Student: Which surface of the target does this 85-residue minibinder cover? The target is NADH dehydrogenase [ubiquinone] 1 alpha subcomplex assembly factor 3 from Rhodospirillales.

Target sequence: MDITPLVPGSLKVVQGYGDCRFRISGKVHEGSVLIFPEFVVSWDVVDVSTTALMALVPLVAETEIELLLLGTGKTAFFLEKTLRQAFREHGIALEGMDTGAACRTYNVLATEGRRVAAALIAVD

Starting binder: QRRLRRLIRLLRILLDTYESAIRAFERFFSNGNGRFFFALFFGFDDDDDDGFNDFSKEDYYDFYYFVLRKFREYQEELEELERLL

Co-folded model of the target and the binder:
């Protein structure tokens, strides 16, 4: 008999994305989001920018994450050295990729119990 | 030296993280727990009228090879930085 559930019911995972929305653990979230294992926060950002990412530092510094995944949309975004250093000062690694890759990476890592969050830019 | 050691610590976290992803993916194929991973990673629901991009098996193979590549890249970078200590 398979164990069901294999994931805690409270664990937030991305089930789908597109049309500027995310389906996360059965609930639809409009626009960009910050996803943590235990909660989801709306992220009032349409396009990624260094300014928008720098603004995340004080928020994530209050958490116990060790890795912030950044889903930058459909195209690569260059992560400036000063941005990486700002997160590094709080012990947080920053990894950028397209939004779809970020969703998949987050799901795997969160399910493995890693202290990970993802900042996901919504895409069409 | 202090900034170098901090960077090395963060690279080790990234390596541990990507190794966890690799092990999880390989467990998915060898272990028979595919129902759990299939539901999480393939998005079995249902209603495509929402315009969602559901995850496919092919998406997760592409992810696996992406993670393997990143793991090797970071491993090489870490080895280079550790020589500077």
């Amino acid at each position: 008999m398979d164990i069901t559930p294999l994931v805690p019911g409270s664990l937030k995972v991305v089930q789908g994305y597109g049309d500027c929305r995310f389906r996360i653990s059965g609930k639809v979230h409009e626009g960009s989001v910050l996803i943590f294992p235990e909660f989801v926060v709306s992220w009032d950002v349409v396009d990624v920018s260094t300014t928008a990412l720098m603004a995340l530092v004080p928020l994530v510094a209050e958490t116990e994450i060790e890795l912030l995944l950044l889903g930058t949309g459909k195209t690569a975004f260059f992560l400036e050295k000063t941005l990486r250093q700002a997160f590094r000062e709080h012990g947080i690694a920053l990894e950028g990729m397209d939004t779809g890759a970020a969703c998949r990476t987050y799901n795997v890592l969160a399910t493995e119990g890693r202290r990970v969050a993802a900042a996901l830019i919504a895409v069409d | 030296q202090r900034r170098l050691r901090r960077l090395i610590r963060l690279l080790r976290i990234l390596l541990d993280t990507y190794e966890s992803a690799i092990r999880a993916f390989e467990r998915f194929f060898s272990n028979g727990n595919g129902r759990f991973f299939f539901a999480l990673f393939f998005g079995f629901d249902d209603d495509d009228d929402d315009g969602f991009n559901d995850f496919s098996k092919e998406d997760y193979y592409d992810f696996y090879y992406f993670v393997l590549r990143k793991f090797r890249e970071y491993q090489e970078e870490l080895e280079e930085l550790e020589r500077l200590l």

Tutor: The binder's first helix runs from target Arg88 past Ala93 and Leu109 to Glu112. Its second and third helices meet target Val108, and the loop between them covers target Gly16, Tyr17 and Arg21 to Arg23. All structures and effects on binding here come from computation, not experiment. Each variant is compared with the baseline, the best design so far.

Student: What happens with binder Arg6 to Tyr and Phe52 to Asp?

Tutor: Arg6 grazes target Arg88 and Glu89, while Phe52 nestles among target Gly16, Tyr17, Arg21, Phe22, Arg23 and Val28. The variant is predicted to bind worse. No reliable pose emerges, but a small charged group plausibly cannot replace the ring's packing.

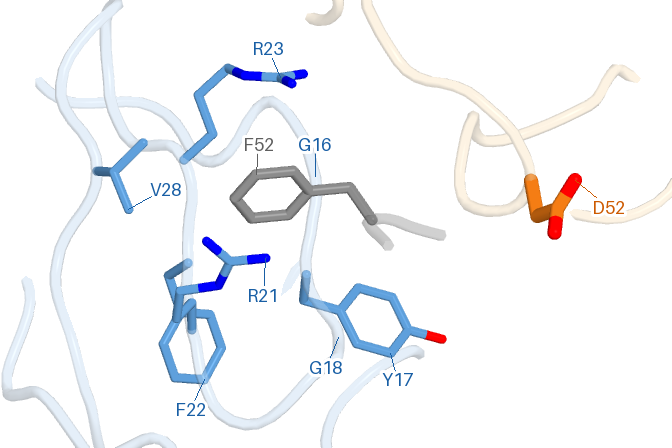
Phe52 to Asp, overlaid on the earlier pose, with the old side chain gray, the new one orange and target residues, including Tyr17 and Arg23, blue. These views use one predicted model apiece and draw its polar contacts as dashes; the text follows the consensus of the predictions, so the two can differ.

Student: And Arg3 to Tyr with Phe52 to Ser?

Tutor: Arg3, in the first helix, only brushes target Gln85, and Phe52 fills the site just described. This variant scores below the baseline and cannot be placed confidently. Losing the ring is again a likely cause, though neither variant isolates it.

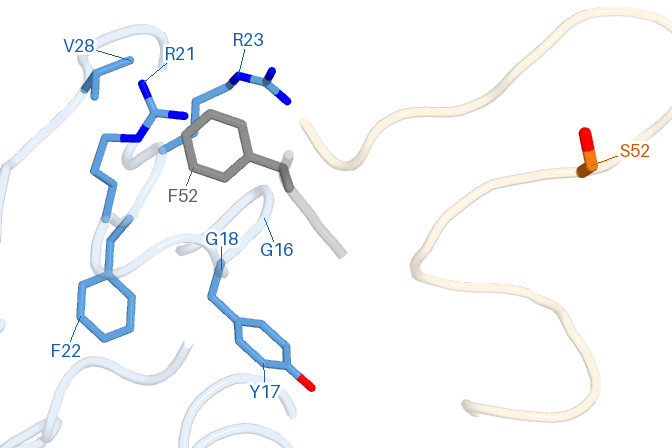
Phe52 to Ser, overlaid on the earlier pose beside target Tyr17, Phe22 and Arg23.

Student: What about Ser20 to Asp and Tyr60 to Gln?

Tutor: Ser20, in the first helix, hydrogen bonds to target Arg114, and Tyr60, in the third, rests against target Arg104. The pair is predicted to diminish binding. Aspartate might seem suited to a nearby arginine, but there is no dependable pose to show what happens.

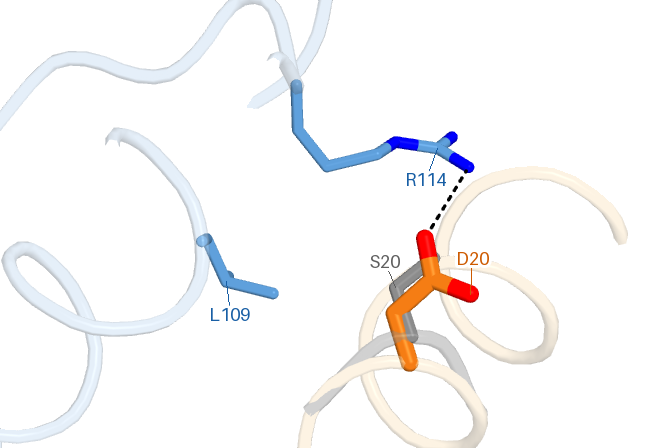
Ser20 to Asp, with target Leu109 and Arg114.

Student: How do Phe25 to Val and Asp49 to Asn fare?

Tutor: Neither Phe25 in the first helix nor Asp49 in the loop touches the target consistently. The variant is predicted to bind better and becomes the baseline. The new residues make no lasting contact either, and binder Ser20 and Asp54 lose their bonds to target Arg114 and Arg23, so contacts do not explain the gain.

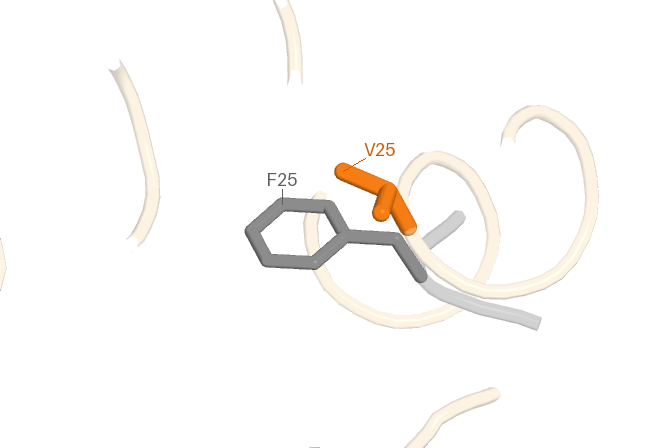
Phe25 to Val, with no target residue near enough to draw.

Student: What of Arg35 to Met and Phe37 to Gln, in the second helix?

Tutor: Arg35 has no stable partner, and Phe37 skims target Thr111 and Glu112. Predicted binding is about the same, so the baseline stays. Neither replacement engages the target, suggesting that both positions are peripheral.

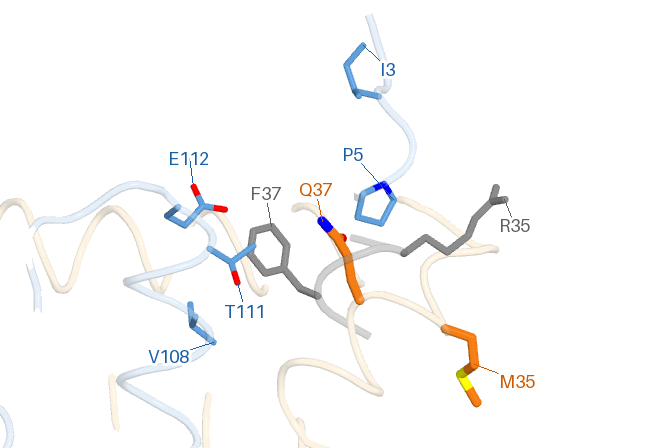
Phe37 to Gln and Arg35 to Met, with target Val108, Thr111 and Glu112.

Student: Suppose the mutations are Ile13 to Val and Phe52 to Tyr?

Tutor: Ile13, in the first helix, leans on target Glu66, while Phe52 occupies its site by target Tyr17. This scores about level with the baseline and is not kept. Val13 still reaches Glu66, and Tyr52 retains target Gly16, Tyr17 and Arg23, supporting the idea that an aromatic ring matters there.

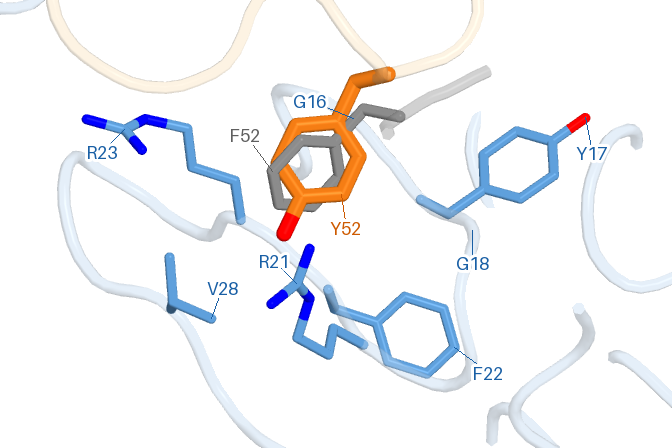
Phe52 to Tyr, among target Gly16, Tyr17 and Arg23.

Student: And Ala24 to Gln with Phe44 to Trp?

Tutor: Ala24, in the first helix, touches target Glu112, and loop residue Phe44 touches target Gln15. The variant is less likely to bind, by the model. Trp44 keeps its partner, and Gln24 adds contact with target Val108 and a hydrogen bond to Glu112. However, binder Arg27 loses its salt bridge to Glu112, which may offset those additions.

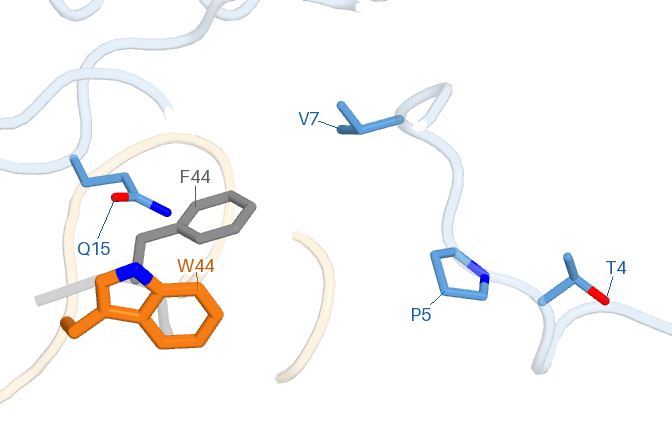
Phe44 to Trp, with target Pro5, Val7 and Gln15.

Student: What follows from Thr17 to Lys and Ala21 to Leu, in the first helix?

Tutor: Thr17 sits against target Leu67 and Leu109 and hydrogen bonds to Arg114, while Ala21 lightly touches target Val108 and Leu109. The variant is predicted to bind far worse, with no trustworthy pose. Larger side chains may crowd this patch, and lysine would bring positive charge near Arg114.

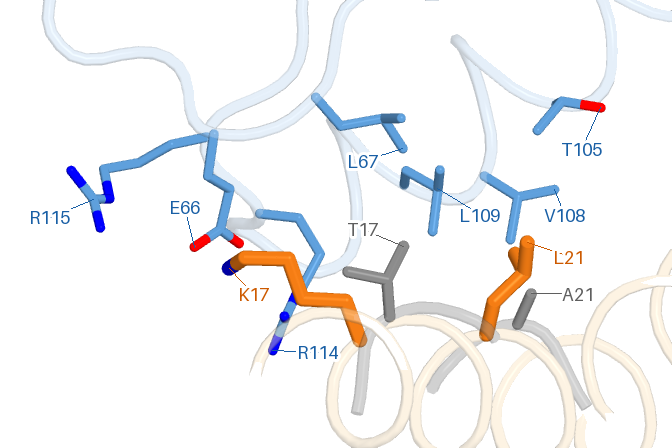
Thr17 to Lys and Ala21 to Leu, overlaid on the earlier pose near target Leu67, Leu109 and Arg114.

Student: How about Leu10 to Tyr and Asn53 to Asp?

Tutor: Leu10, in the first helix, lies against target Arg88, Gly91 and Ile92, and loop residue Asn53 just reaches target Gly16. These mutations are predicted to diminish binding. Tyr10 keeps only Arg88, and Asp53 has no regular partner. Perhaps the ring fits less well than leucine.

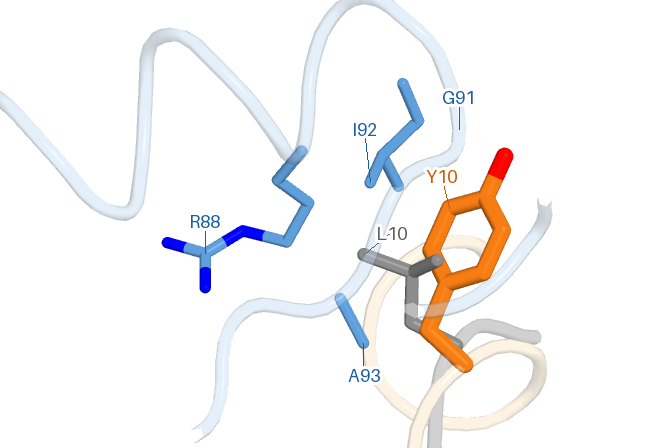
Leu10 to Tyr, beside target Arg88, Gly91 and Ile92.

Student: And Asp16 to Tyr with Thr17 to Val?

Tutor: Asp16 has marginal contact with target Arg114, the hydrogen bond partner of Thr17. The variant scores below the baseline, and its placement is uncertain. Valine has threonine's shape without its hydroxyl, so losing that bond could matter, as could losing the neighbouring negative charge.

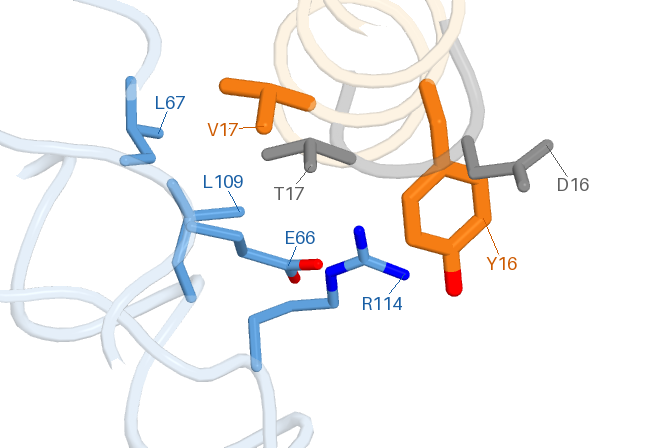
Thr17 to Val and Asp16 to Tyr, with target Leu67, Leu109 and Arg114.

Student: What do Phe36 to Gln and Asp45 to Glu do?

Tutor: Phe36, in the second helix, meets target Val7, while Asp45 in the loop has no persistent contact. Predicted binding hardly changes, and the baseline stands. Gln36 meets target Ile3 instead and Glu45 stays free, so the Val7 contact looks dispensable.

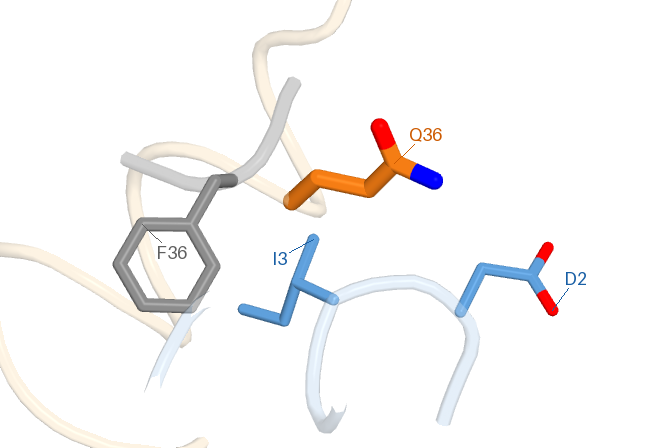
Phe36 to Gln near target Asp2 and Ile3, with the old binder overlaid on the new pose.

Student: What about Arg6 to Gln and Phe63 to Tyr?

Tutor: In this baseline Arg6 rests on target Arg88, and Phe63, in the third helix, on target Thr105 and Val108. The pair is predicted to boost binding greatly and is carried forward. Gln6 makes no steady contact, while Tyr63 lies against target Ala101 and Arg104 and hydrogen bonds to Thr105. Binder Ser20 also gains a hydrogen bond to target Glu112, as binder Arg27 loses its salt bridge there. A ring that both packs and finds a polar partner is a plausible explanation, but the two mutations are not separated.

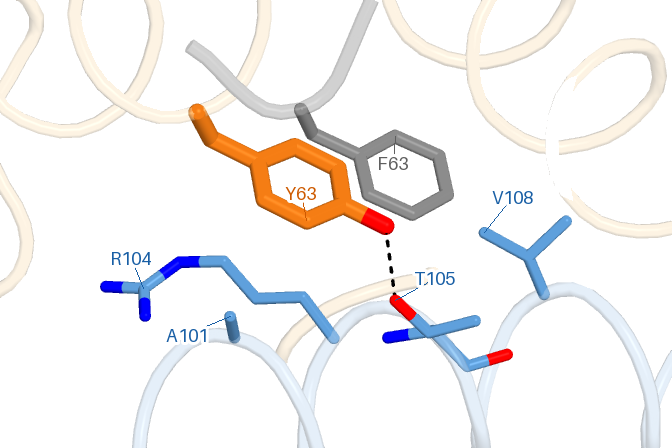
Phe63 to Tyr, with target Ala101, Arg104, Thr105 and Val108.

Student: And Phe41 to His with Asp47 to Ala?

Tutor: Phe41, in the second helix, touches target Val108, and Asp47 in the loop has no consistent partner. The variant scores much like the baseline, which is retained. Neither new residue holds on to the target, suggesting that Phe41 contributes little.

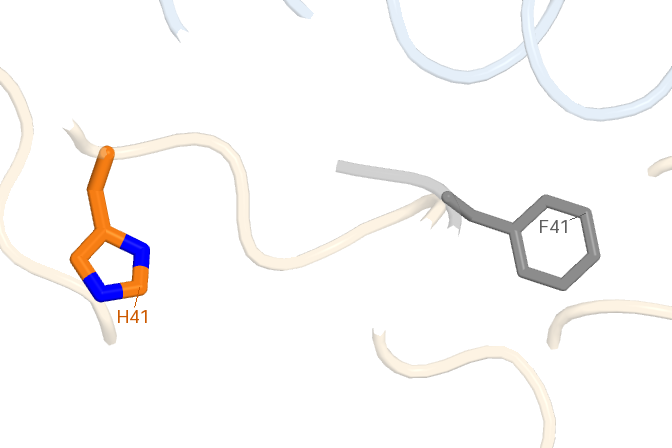
Phe41 to His, with the old binder overlaid on the new pose and no target residue within drawing range.

Student: How do Leu10 to Ala and Phe55 to Leu compare?

Tutor: Leu10 now contacts target Arg88 and Ala93, and loop residue Phe55 contacts target Tyr17. The variant is about as likely to bind, by the model, and is not adopted. Ala10 keeps both partners, Leu55 shifts to target Arg104, and binder Gln6 gains a hydrogen bond to target Gln85. Small rearrangements may compensate for the lost bulk.

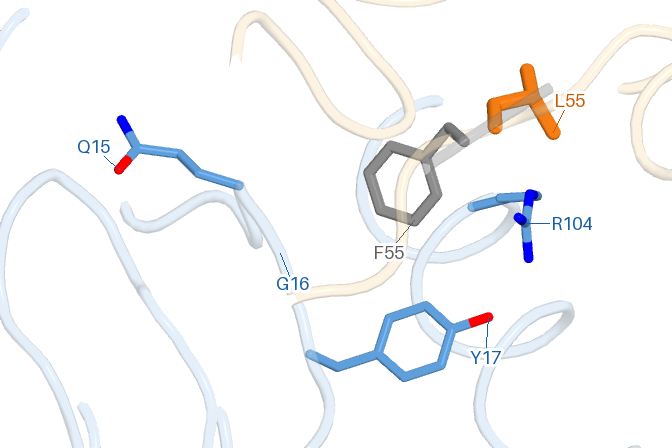
Phe55 to Leu, with target Tyr17 and Arg104.

Student: What happens with Leu10 to Ile and Phe66 to Ile?

Tutor: Leu10 has those same partners, and Phe66, in the third helix, lies against target Met97. This variant is predicted to bind worse. Ile10 adds target Gly91 and Ile92, but Ile66 loses Met97. Aromatic rings pack well with methionine, so that loss may be responsible, although isoleucine also suits a helix less well than leucine.

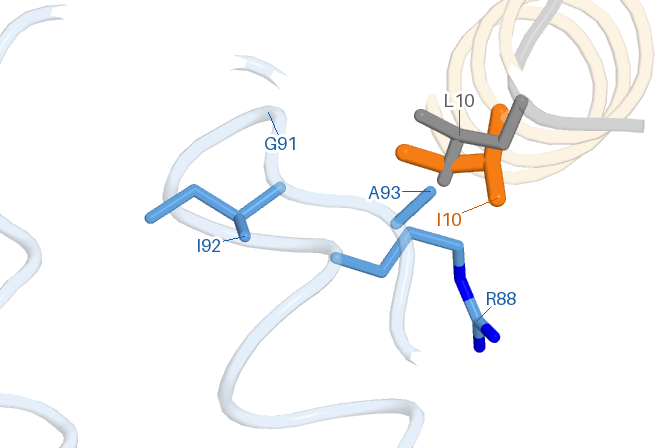
Leu10 to Ile, with target Arg88, Gly91, Ile92 and Ala93.

Student: And Phe42 to Thr with Asn53 to Leu?

Tutor: Phe42, in the second helix, meets target Arg104, and Asn53 forms a backbone hydrogen bond with target Tyr17. Predicted binding is essentially unchanged, so the baseline remains. Leu53 keeps that bond, which needs no particular side chain, and also packs against Tyr17. Thr42 loses contact, but binder Phe41 now reaches Arg104, possibly standing in.

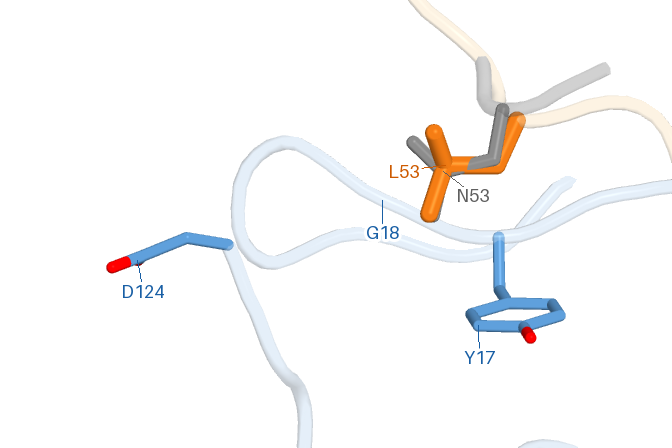
Asn53 to Leu, with target Tyr17, Gly18 and Asp124.

Student: Which design comes out best overall?

Tutor: The one carrying Arg6 to Gln, Phe25 to Val, Asp49 to Asn and Phe63 to Tyr. It is predicted to bind far better than the start, with a confidently modelled interface.

Its sequence: QRRLRQLIRLLRILLDTYESAIRAVERFFSNGNGRFFFALFFGFDDDDNDGFNDFSKEDYYDYYYFVLRKFREYQEELEELERLL

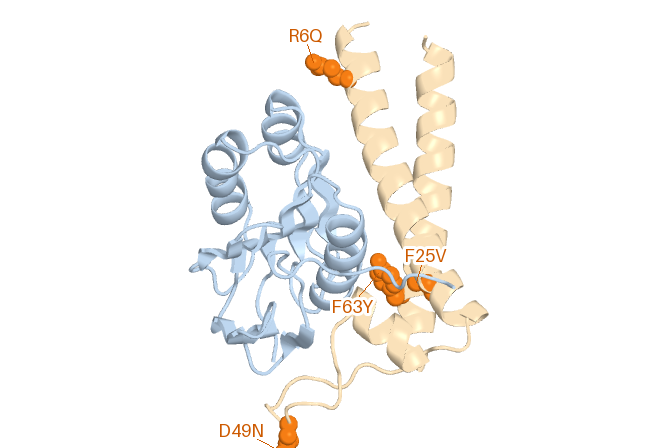
The whole final complex, with the target pale blue, the binder pale orange and side chains that differ from the start as orange spheres.

Student: So what does this target want from a binder?

Tutor: The predictions favor an aromatic ring at binder position 52, against target Gly16, Tyr17 and Arg23, and tyrosine at 63, bonding to target Thr105. They favor small first-helix residues, Thr17, Ser20, Ala21 and Ala24, around target Val108, Leu109 and Glu112, and probably phenylalanine at 66 against target Met97. The best model also pairs binder Tyr18, Lys70 and Tyr74 with target Glu95, binder Asp48 and Asp50 with target Arg23, and binder Asp59 with target Arg104, though no variant probes these.

Binder positions 35 to 37, 41 and 42 appear tolerant, and position 10 accepts leucine or alanine. Because the mutations come in pairs, individual roles remain inferences, but the predictions argue against small polar residues at 52, bulk or positive charge around 17 and 21, and possibly a large ring at 10.